# Side-chain edits in a minibinder against a tea pectinesterase inhibitor

The starting design is a 94-residue helical minibinder that lies across a helical face of the pectinesterase inhibitor 11-like protein of Camellia sinensis.

Target sequence: MARPTLQLLLLALYVLYISGTGESAALANIIKARTMLTTSLATAGSIKANILKLKTLKGLKATDSKVLKDCLGNVEESVDKLSQSVREIKFLGQVKGDKFVFHRGNVQTWTSTALTEINDCEEGLSGKALDRKIKGSVQGQVTNAKKLISNALATINQLAQ

Starting design: MSREERRREALARASAAVDNPGSEQADAALRDLEQMIADGELDPLDLLFLQALAVHHARSLERRIRRTGRADSPRYARRRRILTELMRIVRRAQ

Here is the predicted structure of the unmutated complex.
Amino acid sequence: MARPTLQLLLLALYVLYISGTGESAALANIIKARTMLTTSLATAGSIKANILKLKTLKGLKATDSKVLKDCLGNVEESVDKLSQSVREIKFLGQVKGDKFVFHRGNVQTWTSTALTEINDCEEGLSGKALDRKIKGSVQGQVTNAKKLISNALATINQLAQ
Amino acid sequence: MSREERRREALARASAAVDNPGSEQADAALRDLEQMIADGELDPLDLLFLQALAVHHARSLERRIRRTGRADSPRYARRRRILTELMRIVRRAQ
């Protein structure tokens, strides 16, 4: 057998390092969760922009304006919490033990809060009094954001070192 | 079930209870959480997390109530009740 070169030794040490540190599967799951959070954040941002446009419509009833204002508040809070989760989740790949649990807990808490806010907006939009065109413009986006955030949270809940 | 799996389950159950208050599943989740705490299956960081979860959701709910003026909404009352119960469970464990 040929003697191992330094390059082969370094590759072997790198493989052993990966094997000993909770590995490429754990990192892949963190990357997946981060991608789901960034997609969720982008979707929530699009809803915010759409609601701001809808609030400028001519002939907007006061009751519809109030529903949109309430949902805008929910979406703004969801954007804020998802932004915090996106910034925090990168630390999960850099830490172990109690620090990992702490940072994952922050991501879980903020993502859960974002989900609750989206659920509250979705429920507010479900009223029969809301104009059908306004409802049709935004309800699908909110339901989609709910799904995205829920799936991100499920992935985050399964993260391990 | 491993310690890590119990931690993940407790977090998921608490989040689900806050998200869907007033369901049988939400009430069962809090009963199970209280039992897990009584059995010593959660550590101080788990309890700190649950406290943070409850506090953040309560603050968000109170801001929403102030914005909307709908303090007596049955939906908000159900959420307030579940958050109060979660805080009680965590405080008792500390």

All structures here are modelled, and every effect on binding is judged from a prediction model's assessment of the interface, not measured.

Binder helix 3 forms the centre of the interface, where Phe49, Leu53, His56 and His57 cover a mostly small, uncharged surface made of target Gly105, Gln108, Thr109, Ser112, Thr113 and Thr116. Binder helix 1 runs alongside, reaching target Arg104, Asn119 and Asn157. Arginines from helix 3 through helix 4 pair with the target's acidic Asp70, Glu77, Asp120 and Glu123. Each trial is compared with the current lead, initially this design.

## E4R and L11Y

Combining E4R and L11Y in helix 1 reduces predicted binding. In the current lead, Glu4 forms a salt bridge with target Arg104, and Leu11 rests against target Gln108. An arginine at position 4 could repel Arg104, but the variant cannot be placed reliably, and neither edit can be singled out.

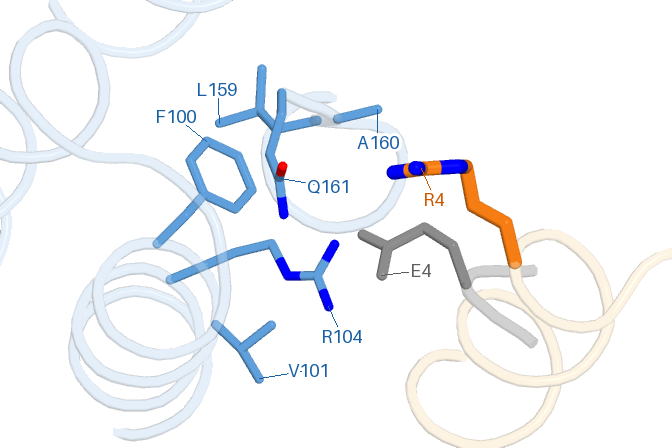
E4R near target Val101, Arg104 and Leu159, with the old side chain gray, the new one orange and target residues blue. These views use one predicted model apiece and draw its polar contacts as dashes; the text counts only contacts that most of the models share.

## R8E and D19E

With R8E and D19E, both in helix 1, the design scores below the current lead. Binder Arg8 contacts target Gln158 and sits near the similarly charged Arg104, while binder Asp19 hydrogen-bonds to target Asn119. Reversing the charge might ease repulsion, but the model is too uncertain to show why the pair loses ground.

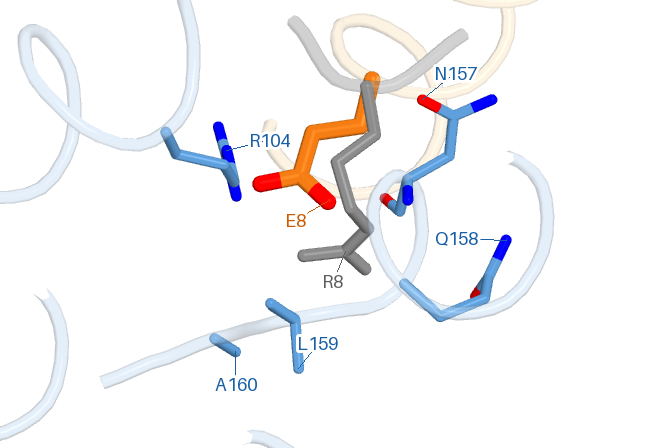
R8E, with the variant overlaid on the earlier design's pose, near target Arg104 and Gln158.

## R64Q

Predicted affinity falls with R64Q in helix 3. Binder Arg64 hydrogen-bonds to target Asn74, close to several acidic residues. Glutamine can still form hydrogen bonds but is shorter and neutral, so lost reach or charge may matter. Its own contacts are uncertain.

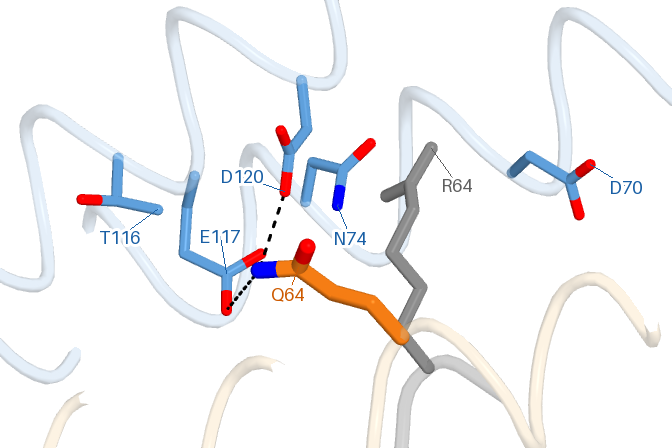
R64Q beside target Asn74, Glu117 and Asp120.

## R8Y and R63Y

The pair R8Y and R63Y is predicted to destabilize the complex. It removes a positive charge near target Arg104, but also the charge that links binder Arg63 in helix 3 to target Glu77. Losing that salt bridge is a plausible cost, though no dependable arrangement emerges for the tyrosines.

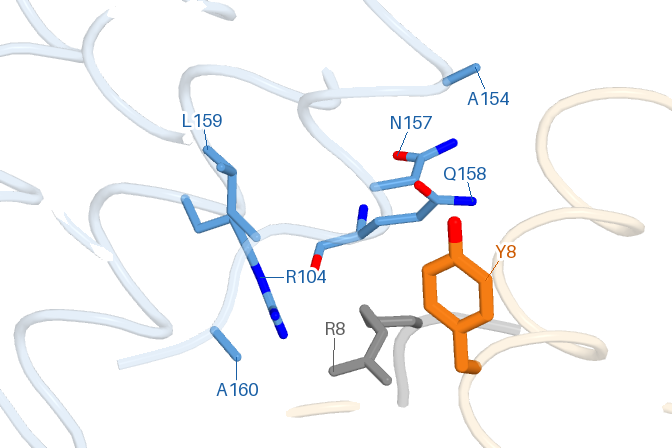
R8Y near target Arg104, Asn157 and Gln158.

## T68R

T68R, late in helix 3, scores below the current lead. Binder Thr68 only grazes target Lys66 and Asp70. A long cationic side chain could meet repulsion from the first as well as attraction from the second, but the model does not settle where it goes.

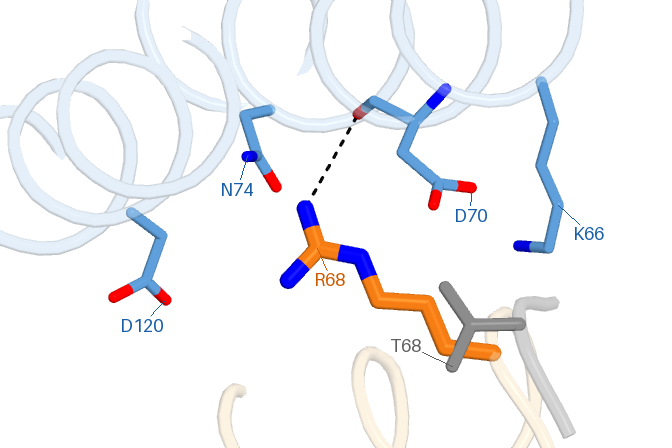
T68R beside target Lys66 and Asp70.

## S60R

Predicted binding is reduced by S60R in helix 3. The small binder Ser60 hydrogen-bonds to target Glu117. Arginine complements that charge but may be too bulky for the space, an inference that the variant's uncertain placement cannot confirm.

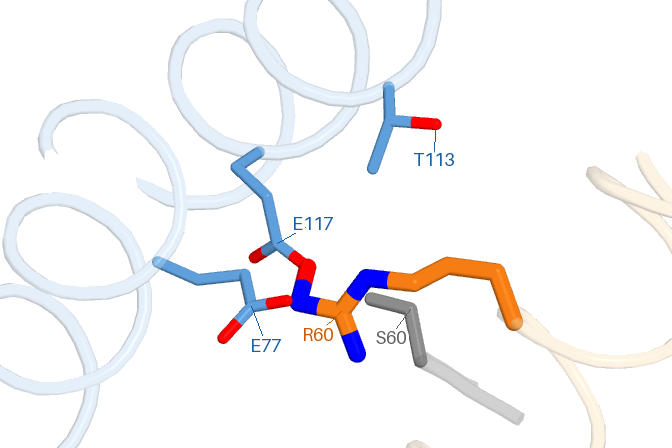
S60R near target Glu77, Thr113 and Glu117.

## T68R and R75L

When T68R is joined by R75L, predicted affinity falls. Binder Arg75 in helix 4 lies against target Glu123 and forms a salt bridge that leucine cannot make. The new contacts are unresolved, and because T68R is unfavorable alone, the effect of R75L remains unknown.

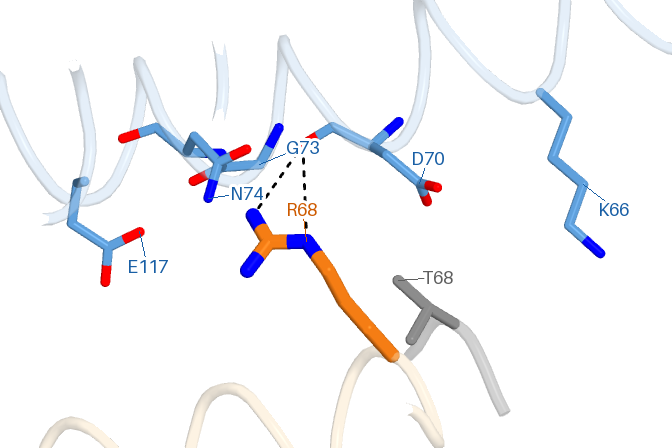
T68R near target Lys66, Asp70 and Asn74.

## A52R and L53F

Together, A52R and L53F in helix 3 score far above the current lead. Binder Ala52 scarcely reaches target Thr109, whereas Arg52 lies against target Phe102 and hydrogen-bonds to Asn106. Binder Phe53 keeps leucine's contact with target Thr109 and extends to Ser112. Both larger side chains plausibly fill the central interface better, although this trial cannot divide the credit.

Elsewhere, the hydrogen bonds from binder Asp19 and Arg64 to target Asn119 and Asn74 disappear, and binder Arg7 replaces Arg8 near target Arg104. Both edits are carried forward.

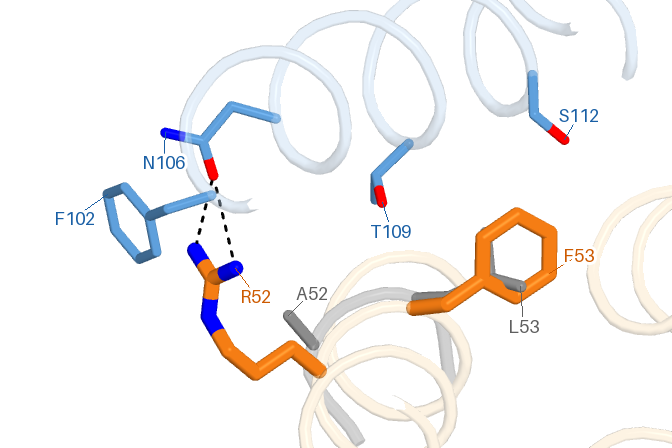
A52R and L53F with target Phe102, Asn106, Thr109 and Ser112.

## R7K

R7K in helix 1 lowers predicted affinity. Binder Arg7 leans on target Val101 while sitting near the positive Arg104. Lysine retains the unfavorable charge pairing without touching Val101, and binder Leu45 also loses contact with that valine. Poorer coverage of this nonpolar spot may explain the decline.

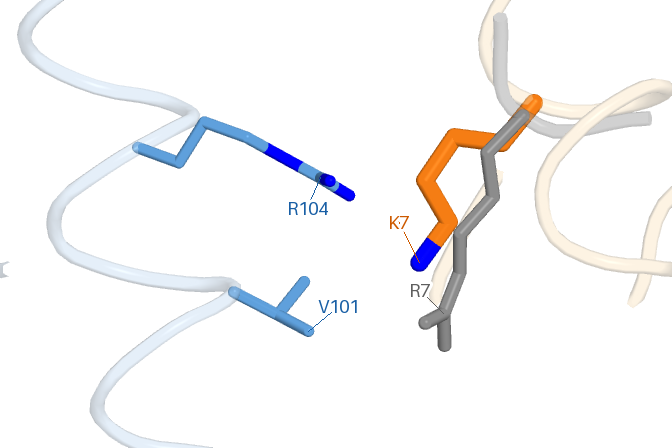
R7K beside target Val101 and Arg104.

## E4Q

The helix 1 edit E4Q is predicted to destabilize the complex. The salt bridge from binder Glu4 to target Arg104 gives way to glancing contacts with Arg104, Leu159 and Ala160, and some packing against target Val101 and Asn157 is lost. A negative charge therefore seems useful here in the current lead.

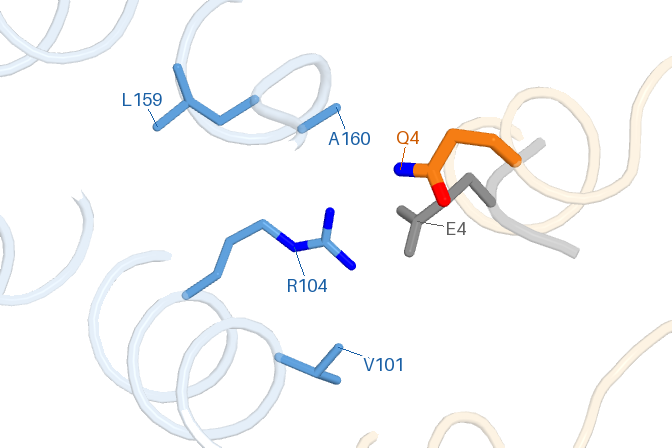
E4Q near target Arg104, Leu159 and Ala160.

## H57N

Predicted affinity falls sharply with H57N in helix 3. Binder His57 hydrogen-bonds to target Ser112 and nestles against both Ser112 and Thr113, whereas asparagine offers only a hydrogen bond to Thr113. Binder Phe53 also loses target Ser112, and binder Ser60 loses its bond to target Glu117. New polar contacts elsewhere do not compensate, suggesting that the fit of the ring matters beyond its hydrogen bonding.

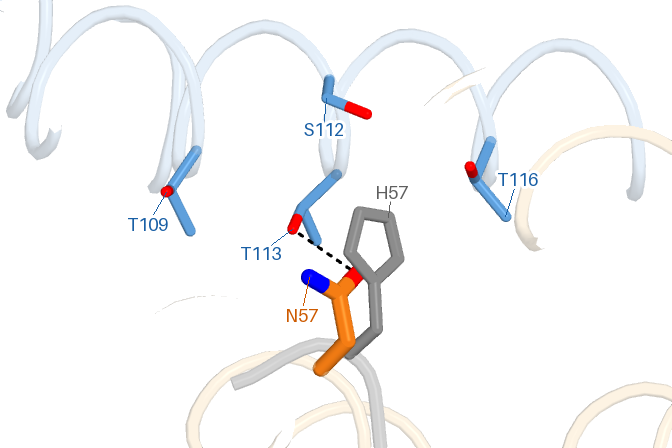
H57N against target Ser112 and Thr113.

## F53A

F53A scores far below the current lead. Binder Ala53 still touches target Thr109 but no longer reaches Ser112. This single edit shows that position 53 matters to the prediction, probably because a methyl group covers much less of the target helix than a ring does.

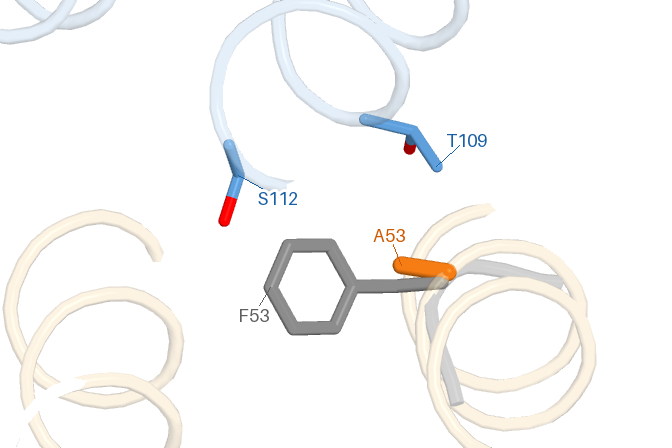
F53A against target Thr109 and Ser112.

## R64K and R75H

Predicted binding is improved by R64K with R75H. Binder Arg64 contacts target Gly73 and Asn74 and pairs with Glu117. Lys64 gives up the first two and forms salt bridges with both Glu117 and Asp120. In helix 4, binder His75 hydrogen-bonds to Asp120 in place of arginine's salt bridge, and the backbone of binder Thr68 gains a hydrogen bond to target Lys66.

The smaller side chains may share this acidic patch more comfortably, but neither is tested alone. The pair joins the current lead.

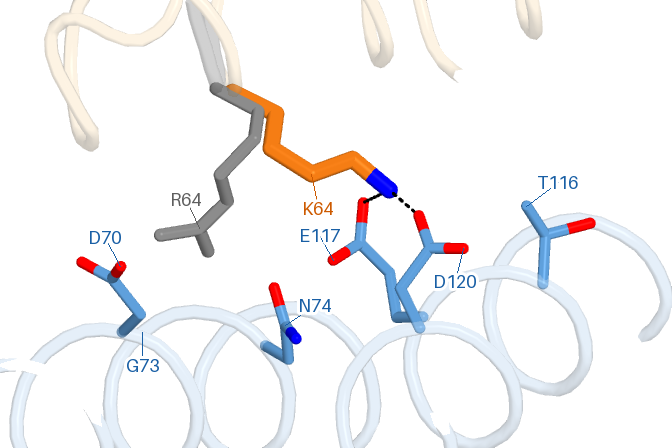
R64K among target Gly73, Asn74, Glu117 and Asp120.

## F53R and R63K

Introducing F53R and R63K into helix 3 greatly reduces predicted binding. Binder Arg53 contacts target Gln108 and Thr109 but leaves Ser112, while binder Lys63 preserves the salt bridge to target Glu77. Binder Glu4 and Arg7 lose contacts as well. A charge placed on the neutral central surface is the likelier cause, though the edits are not separated.

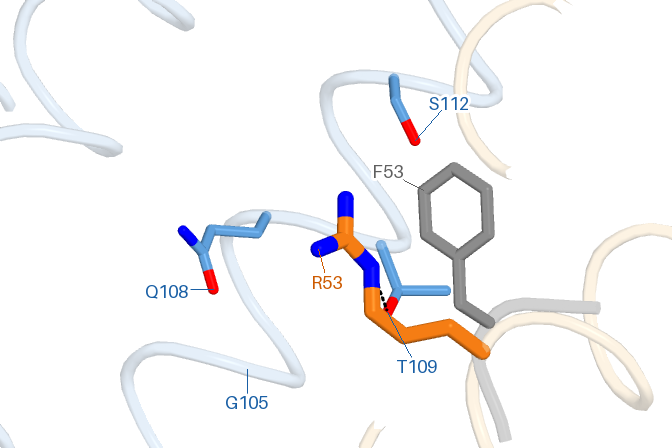
F53R near target Gln108, Thr109 and Ser112.

## S15I

Predicted affinity rises with S15I in helix 1. In the current lead, Ser15 only brushes target Ser112. Isoleucine settles against target Gln108 and Leu153, plausibly giving that leucine a hydrophobic partner. Binder Arg8, Ala12 and Asp19 gain contacts with target Ala160, Asn157 and Leu115, respectively.

Binder Arg7 leaves target Val101 and Arg104, and binder Glu4 loses its salt bridge, so those interactions appear dispensable in this arrangement. The edit is kept.

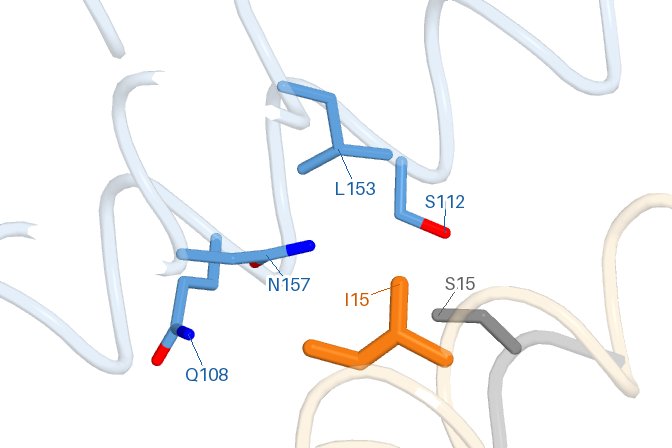
S15I beside target Gln108, Ser112 and Leu153.

## D19V

D19V in helix 1 leaves predicted binding essentially unchanged. Binder Asp19 touches target Leu115 and hydrogen-bonds to Asn119. Valine keeps both partners, the latter through a backbone hydrogen bond, and adds target Ser112. Meanwhile, binder Phe53 and His57 lose contact with target Ser112 and Thr116, respectively, so gains and losses may cancel. The current lead retains Asp19.

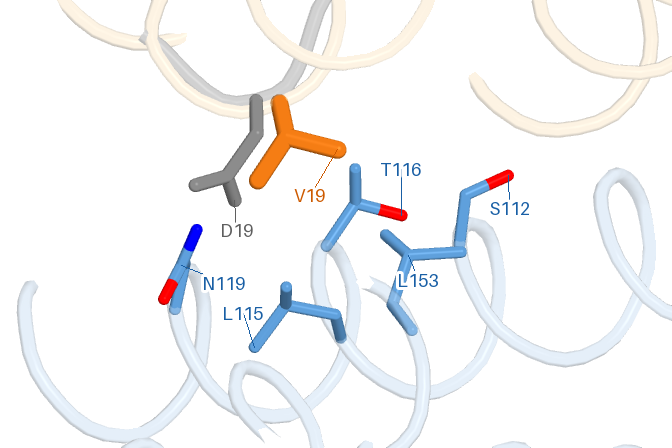
D19V near target Ser112, Leu115 and Asn119.

## F53H and R70H

The variant carrying F53H and R70H scores about level with the current lead. Binder His53 loses target Ser112 but stays against Thr109 and hydrogen-bonds to it. Binder loop residue 70 trades a salt bridge with target Glu123 for a hydrogen bond to Asp70, and binder Arg67 gains a salt bridge to target Glu117. A polar ring may thus serve at position 53, although the other changes could mask a cost. Neither edit is kept.

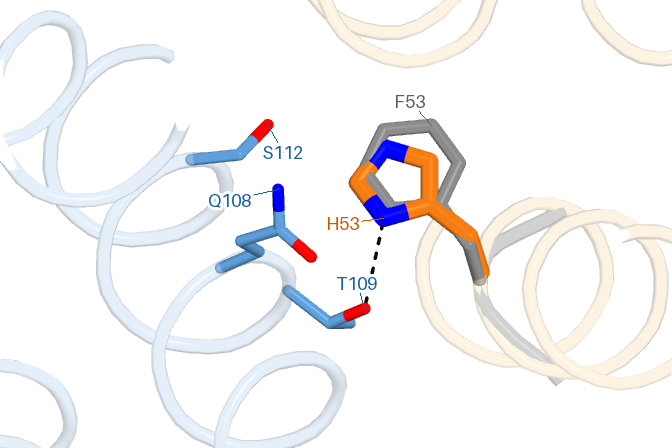
F53H against target Gln108, Thr109 and Ser112.

## The design with S15I, A52R, L53F, R64K and R75H

The highest-ranked design carries these five edits. It scores far above the start, and its interface is modelled with confidence.

Final design: MSREERRREALARAIAAVDNPGSEQADAALRDLEQMIADGELDPLDLLFLQRFAVHHARSLERKIRRTGRADSPHYARRRRILTELMRIVRRAQ

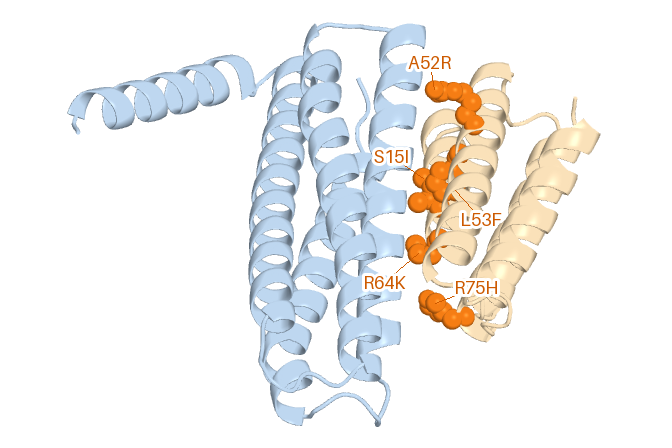
The whole final complex, with the target pale blue, the binder pale orange and side chains that differ from the start as orange spheres.

At the centre, the predictions favor rings over the target's Thr109, Ser112 and Thr113. Binder position 57 is best served by histidine, and position 53 by phenylalanine or possibly histidine. Next to them, Arg52 supplies a long side chain with a polar tip for target Phe102 and Asn106, though its separate contribution is untested.

On the flanks, the predictions favor a branched hydrophobic residue at binder position 15 against target Leu153, and the combination of Lys64 and His75 at the acidic patch around target Glu117 and Asp120. Binder position 19 accepts either aspartate or valine.

The changes to avoid most, judging by predicted binding, are replacing the central rings with alanine at 53 or asparagine at 57, and probably placing arginine at 53. Arginine at 60 or 68, glutamine at 4 or 64 and lysine at 7 are also disfavored in the designs where they are tried. Extra positive charge near the target's acidic residues does not by itself improve predicted binding, and the side chain apparently has to fit the space as well.